Student: The target is a carrier domain-containing protein from Rhodobacterales, possibly just one domain of it, with this sequence: MPENTVSDQAMRAFLRSSVARIAKRPVEEIDDETPIQDYGLTSLEVVILSGSLEDEFGLEIDPALVFEFRTIDLVCERLAGDRG

The starting binder is this nanobody, numbered sequentially along its chain: DVQLVESGGGLVQPGGSLRLSCAASGRTERSIMYGWFRQAPGKAREFVVAIRQNGRTYDAVSLEGRFTISRDNAKNTVYLQINSLRPEDTAVYYCASVTPNPDYGGSPGDYEEYWGQGTLVTVSS

Predicted structure:
Amino acid sequence: MPENTVSDQAMRAFLRSSVARIAKRPVEEIDDETPIQDYGLTSLEVVILSGSLEDEFGLEIDPALVFEFRTIDLVCERLAGDRG
Amino acid sequence: DVQLVESGGGLVQPGGSLRLSCAASGRTERSIMYGWFRQAPGKAREFVVAIRQNGRTYDAVSLEGRFTISRDNAKNTVYLQINSLRPEDTAVYYCASVTPNPDYGGSPGDYEEYWGQGTLVTVSS
Repeated sequence: MPENTVSDQAMRAFLRSSVARIAKRPVEEIDDETPIQDYGLTSLEVVILSGSLEDEFGLEIDPALVFEFRTIDLVCERLAGDRG
Repeated sequence: DVQLVESGGGLVQPGGSLRLSCAASGRTERSIMYGWFRQAPGKAREFVVAIRQNGRTYDAVSLEGRFTISRDNAKNTVYLQINSLRPEDTAVYYCASVTPNPDYGGSPGDYEEYWGQGTLVTVSS
């Protein structure tokens, strides 16, 4: 998993920053273990977040995975596994 | 600034199919995404499908590919095709669109959401 450590940190940082921007909160308040929707994001905003993640990292992401896994930590773990 | 009107809901039998329409009007040229959501009685509104400006589509994995979104740019209309209908698909279906609003603080993360009034789909049990 060494090659995923750097890209995993970048993905986590991007997700924290994106959630903070959408929720209008300081990025320091965003933690990887709190459900993303607990910061007040609507379901539509979660879909937008998923699209932004796809665009930033060149991935194909199903927004249902974000709804299902809910937190930055779990989303990033699932995406690391999918990249193999 | 954007008006959305859903149509095509009704009563259908299990196993049947239905196509919903979402007619968009107003200043739609800035819309970056359209989506379909649904809300069953007593439940939270949930994501069904979406289509982005670049043509990329998303669908909820739990719906097993039974829901397909498409867009007719000439008619400024978005469609939801629902196949293999089940009683649990009974819900009010809402169309939504997203427009970036860079004027609100200048942040690219600011979005305007527009929602239709919804159309009821009832699948007989």

How does it sit?

Tutor: Every structure and binding effect here comes from prediction, not from the lab. The binder's Met33, Phe37, Phe47, Val98, Tyr111 and Trp115 cover a hydrophobic patch around the target's Leu44, Val47 and Ile48. In CDR2, Arg52 forms salt bridges with the target's Glu54 and Asp55, and Arg56 also pairs with Glu54. Each design is compared with the parent, the best so far.

Student: The binder's Ser107, in CDR3, grazes the target's Arg21. What does serine 107 to tyrosine do?

Tutor: It ranks about the same, so the parent stays. The ring packs against Arg21, but that contact seems to add little.

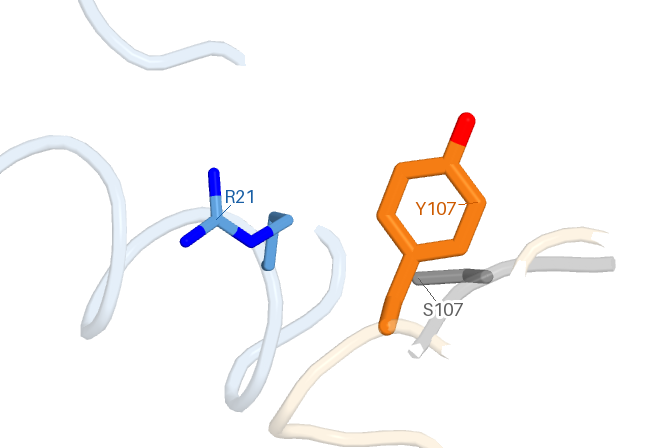
Serine 107 to tyrosine beside the target's Arg21, with the old side chain gray, the new one orange and the target blue. These views use one predicted model apiece and draw its polar contacts as dashes; the text counts only contacts that most of the models share.

Student: In the same loop, Tyr111 rests on the target's Ile48. What about tyrosine 111 to glutamine?

Tutor: The model sees no real difference, and the swap is dropped. Glutamine only brushes Ile48, while the binder's Pro108 gains contact with the target's Ile22, perhaps compensating.

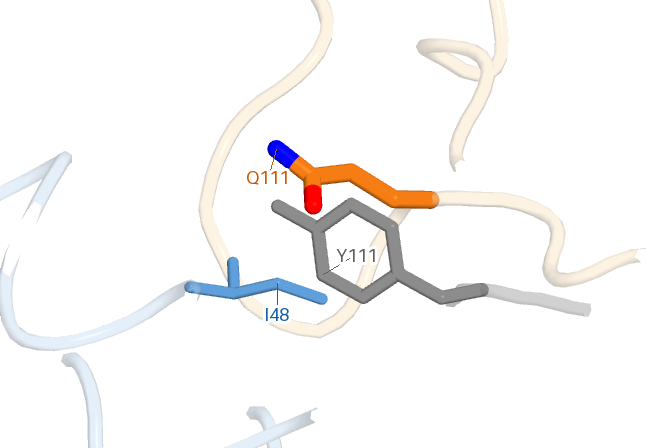
Tyrosine 111 to glutamine, with the target's Ile48.

Student: Met33, in CDR1, lies against the target's Val47 and Ile48. How does methionine 33 to leucine fare?

Tutor: It is expected to help, and this design becomes the parent. Leucine only lightly touches the target's Leu44 and Val47, so added packing isn't the explanation. A less flexible hydrophobic side chain may be easier to seat here.

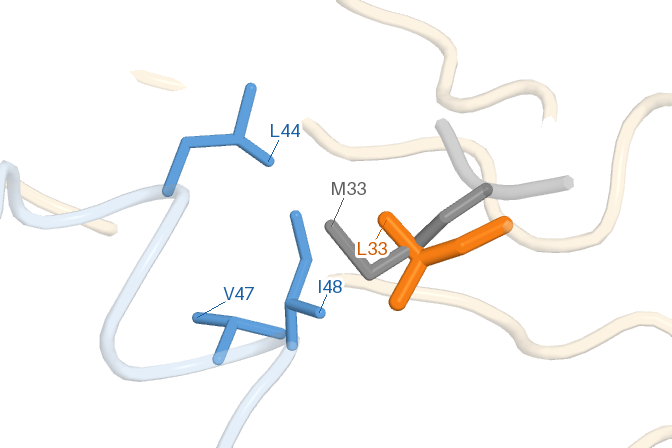
Methionine 33 to leucine, with the target's Leu44, Val47 and Ile48.

Student: CDR2's Tyr58 contacts the target's Val47 and Pro63 and, in this parent, hydrogen-bonds to its Glu54. And tyrosine 58 to glutamine?

Tutor: That design is predicted to bind better and takes over as parent. Gln58 hydrogen-bonds to the target's Ser50 and packs against Glu54 and Pro63. The binder's Phe47 now reaches Pro63 too, its Arg56 bonds to the backbone of the target's Leu59, and its Val61 backbone bonds to the target's Asp62, though Arg56 loses its packing on Glu54. A slimmer, polar side chain probably lets this edge settle into new hydrogen bonds.

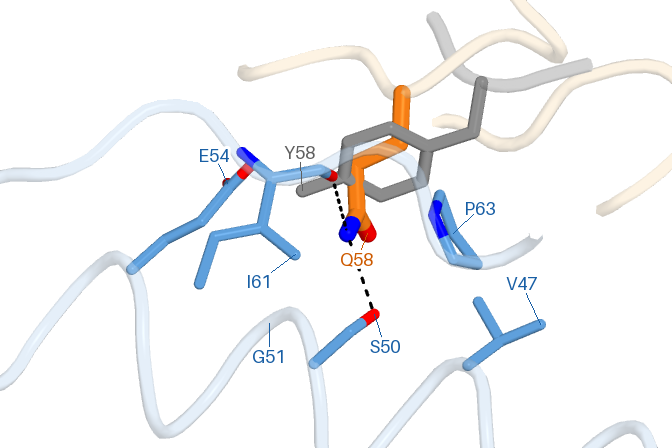
Tyrosine 58 to glutamine, with target residues including Val47, Ser50, Glu54 and Pro63.

Student: Ser107 still skims the target's Arg21. What happens with serine 107 to threonine?

Tutor: The ranking holds level, and serine stays. Threonine makes no lasting contact with the target, so the original touch probably matters little.

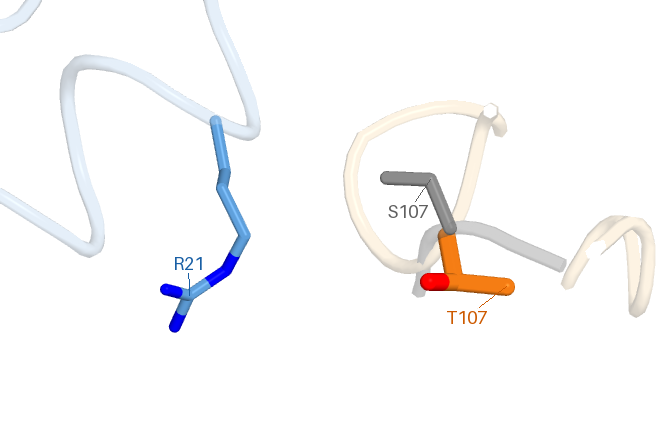
Serine 107 to threonine, with the target's Arg21.

Student: In CDR3, Ala96 sits against the target's Leu44, and Tyr111 against its Glu45 and Ile48. What about alanine 96 to histidine together with tyrosine 111 to histidine?

Tutor: The design is far less likely to bind, by the model, and neither swap is kept. No reliable binding arrangement emerges, so there are no new contacts to read. A bulky, polar ring at 96 might crowd Leu44, but the two swaps can't be judged separately.

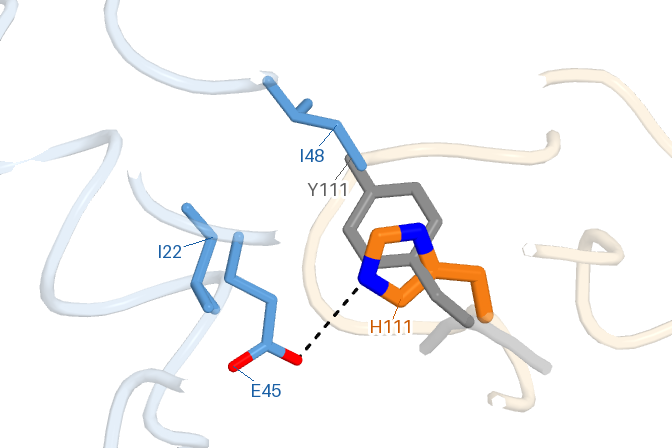
Tyrosine 111 to histidine, one of the paired swaps, with the target's Ile22, Glu45 and Ile48.

Student: Besides its salt bridges to the target's Glu54 and Asp55, Arg52 packs against the target's Gly51 and hydrogen-bonds to its backbone. How does arginine 52 to asparagine do?

Tutor: It is expected to hurt, so arginine stays. Asn52 has no stable contact, and the binder also loses the Arg56 bond to the target's Leu59 and the Gln58 packing on Glu54. Short and neutral, asparagine presumably can't replace a long side chain carrying positive charge to the acidic pair.

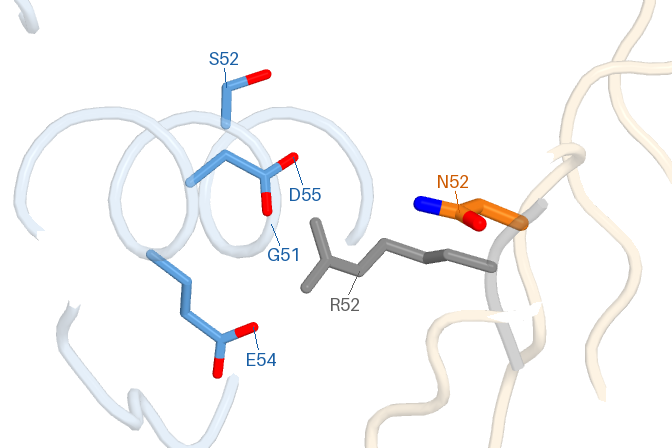
Arginine 52 to asparagine, with the target's Gly51, Ser52, Glu54 and Asp55.

Student: Nearby in CDR2, Asn54 just brushes the target's Asp55. What about asparagine 54 to aspartate?

Tutor: It comes out about even and isn't kept. The new aspartate has no steady contact, which may spare it repulsion from Asp55. The binder's Phe47 picks up the target's Phe67 while some CDR2 contacts fade, with no clear net effect.

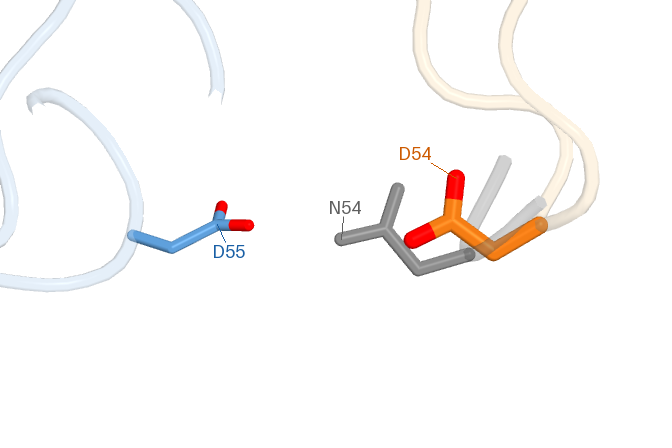
Asparagine 54 to aspartate, with the target's Asp55.

Student: CDR3's Asp110 packs against the target's Lys24 and forms a salt bridge with it. And aspartate 110 to glutamate?

Tutor: Predicted binding is essentially unchanged, leaving the parent in place. The longer glutamate pairs with the target's Arg21 instead, apparently trading one salt bridge for a comparable one.

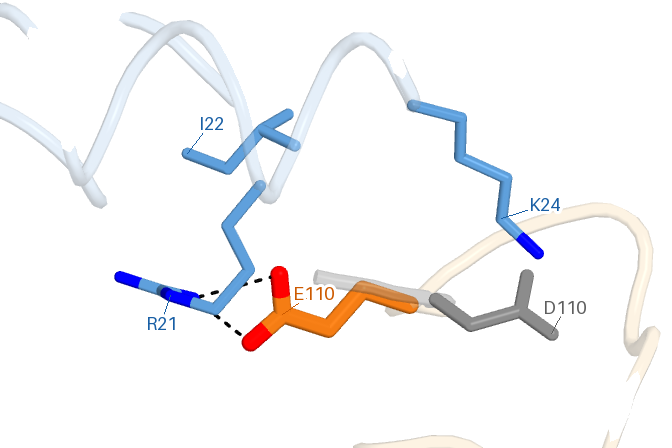
Aspartate 110 to glutamate, with the target's Arg21, Ile22 and Lys24.

Student: Arg52 holds the target's Gly51, Glu54 and Asp55, while CDR3's Gly109 grazes its Arg21 and Ile22. What comes of arginine 52 to phenylalanine plus glycine 109 to glutamate?

Tutor: The pair ranks far worse and is discarded. Phe52 lies against the target's Val47, and Glu109 against Arg21. The salt bridges from position 52 vanish, as do the hydrogen bonds from the binder's Arg56 to the target's Leu59 and from its Gln58 to the target's Ser50. Losing the charge plausibly contributes, but replacing a flexible glycine could also cost something.

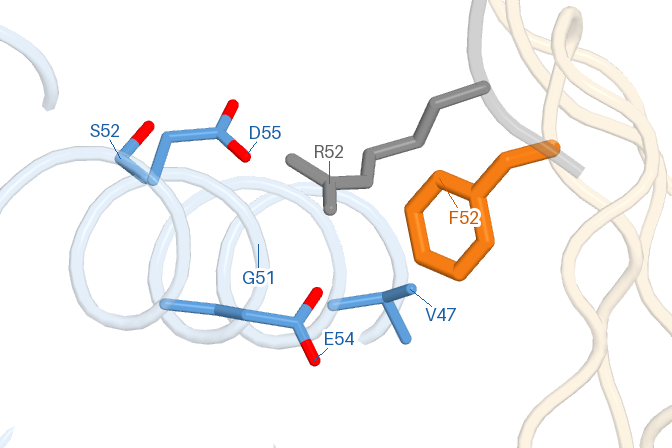
Arginine 52 to phenylalanine, one of the paired swaps, with target residues including Val47, Glu54 and Asp55.

Student: What of serine 107 to alanine, where the serine has that faint contact with the target's Arg21?

Tutor: It ties with the parent, which stays. Alanine makes no steady contact, and the binder's Arg56 loses its bond to the target's Leu59 without evident cost. With tyrosine, threonine and alanine all neutral, position 107 looks peripheral.

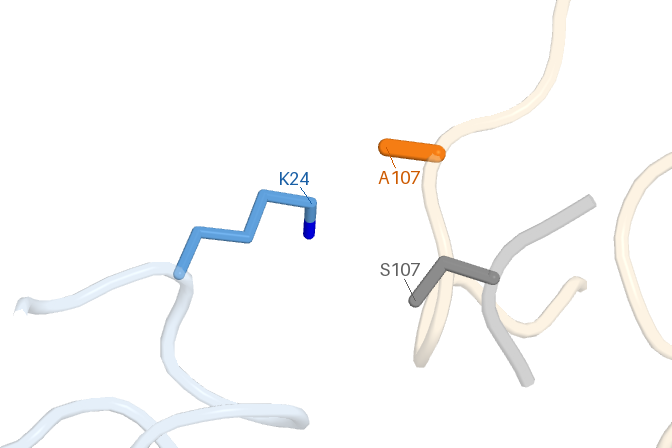
Serine 107 to alanine, with the old binder laid onto the new pose and the target's Lys24 drawn.

Student: How about arginine 52 to tyrosine, at the residue bridging the target's Glu54 and Asp55?

Tutor: This design is predicted to bind worse, so the parent stands. Tyr52 hydrogen-bonds to the backbone of the target's Val47, and the binder's Gln58 gains a bond to Glu54, while its Arg56 lets go of the target's Leu59. Neutral hydrogen bonds evidently don't make up for the lost salt bridges.

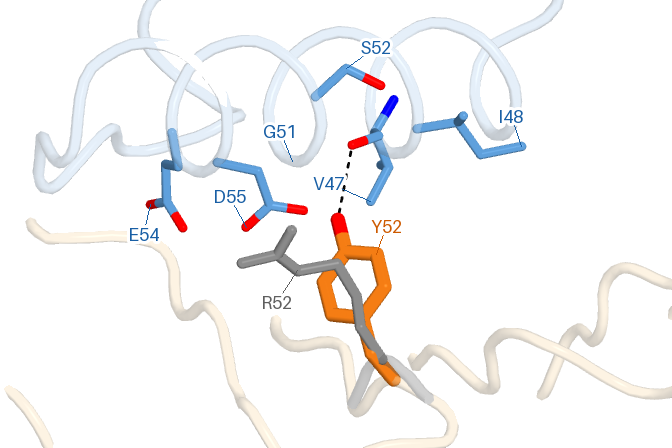
Arginine 52 to tyrosine, with target residues including Val47, Gly51, Glu54 and Asp55.

Student: CDR2's Asp59 is in slight contact with the target's Asp62. What does aspartate 59 to arginine do?

Tutor: The design is more likely to bind, by the model, and is the new parent. Arg59 only grazes the target's Asp62 and Pro63, without a salt bridge. The binder's Gln58 gains a bond to the backbone of the target's Val47 but stops packing on Glu54, and its Arg52 loses the bond to the target's Gly51. The likeliest reason for the gain is electrostatic: a positive charge replaces a negative one near an acidic surface.

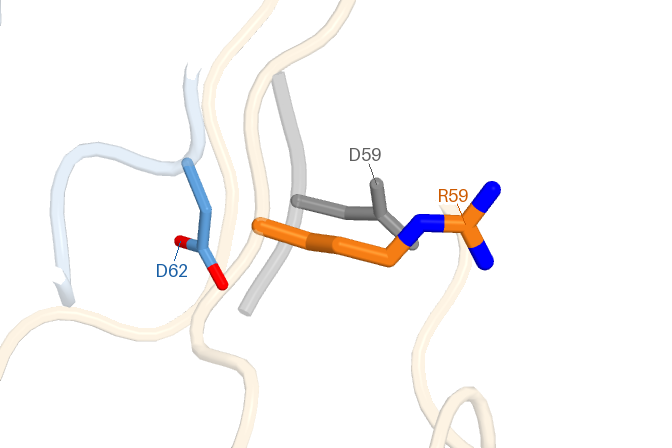
Aspartate 59 to arginine, with the target's Asp62.

Student: In this parent, Arg52 still packs on the target's Gly51 and pairs with Glu54 and Asp55. And arginine 52 to glycine?

Tutor: It ranks worse and is set aside. Glycine makes no steady contact, and the binder's Gln58 loses its bond to the target's Ser50. Small, polar and aromatic replacements all fall short, pointing to arginine's charge and reach.

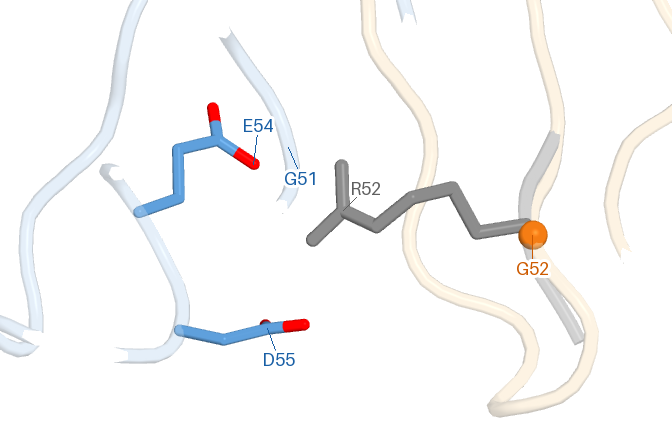
Arginine 52 to glycine, with the target's Gly51, Glu54 and Asp55.

Student: Around CDR2, Ala50 lightly touches the target's Val47, and Thr57 has no regular contact. What about alanine 50 to serine with threonine 57 to isoleucine?

Tutor: Together they are expected to help, and both are carried forward. Their own contacts don't explain it, since Ser50 still only brushes Val47 and Ile57 stays clear of the target. The binder's Gln58, however, gives up its Val47 bond, packs on the target's Glu54, and hydrogen-bonds to both Glu54 and the backbone of the target's Ile61. The swaps may reposition the loop, though neither can be credited alone.

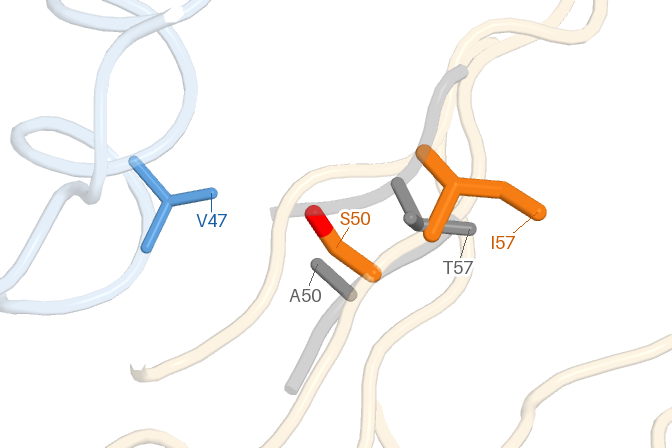
Alanine 50 to serine and threonine 57 to isoleucine, with the target's Val47.

Student: CDR3's Val98 packs against the target's Leu44 and Ile48. How does valine 98 to alanine fare?

Tutor: The ranking barely moves, so valine stays. Alanine only skims those residues, and the binder's Trp115 loses contact with Leu44. The remaining cover on the patch may be enough.

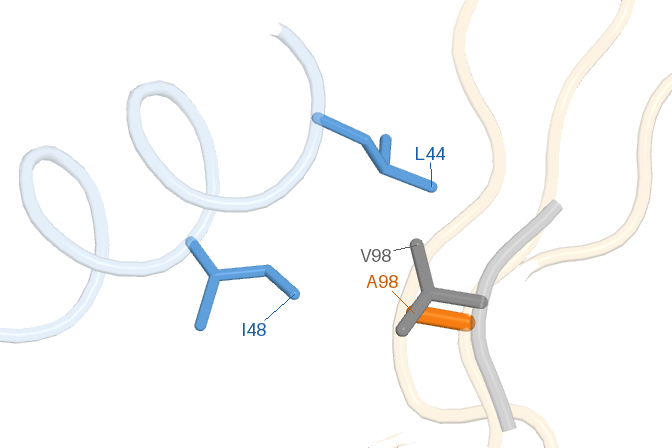
Valine 98 to alanine, with the target's Leu44 and Ile48.

Student: Which design is best overall?

Tutor: The one carrying Leu33, Ser50, Ile57, Gln58 and Arg59. It ranks far better than the start, though its predicted interface is only moderately confident. Its sequence is: DVQLVESGGGLVQPGGSLRLSCAASGRTERSILYGWFRQAPGKAREFVVSIRQNGRIQRAVSLEGRFTISRDNAKNTVYLQINSLRPEDTAVYYCASVTPNPDYGGSPGDYEEYWGQGTLVTVSS

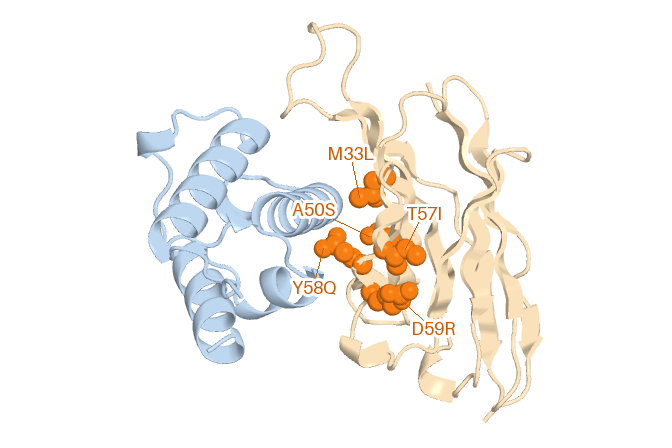
The whole final complex, with the target pale blue, the binder pale orange and the side chains that differ from the start as orange spheres.

Student: So what does this target want from a binder?

Tutor: The predictions favor hydrophobic cover over the target's Leu44, Val47 and Ile48, supplied by the binder's Phe37, Phe47, Ala96, Val98, Tyr111 and Trp115, with leucine preferred to methionine at 33. Some trimming at 98 or 111 is tolerated.

They also favor positive charge facing the target's acidic residues: the binder's Arg52, supported by Arg56, at Glu54 and Asp55, and its Arg59 near Asp62. Binder position 58 suits glutamine, which can hydrogen-bond to the target's Ser50, Glu54 and Ile61 backbone, and it does well with Ser50 and Ile57 together on the binder. Either acidic residue at 110 finds a partner in the target's Lys24 or Arg21, while 107 seems indifferent.

What they argue against is giving up the binder's Arg52, or placing histidines at 96 and 111 together.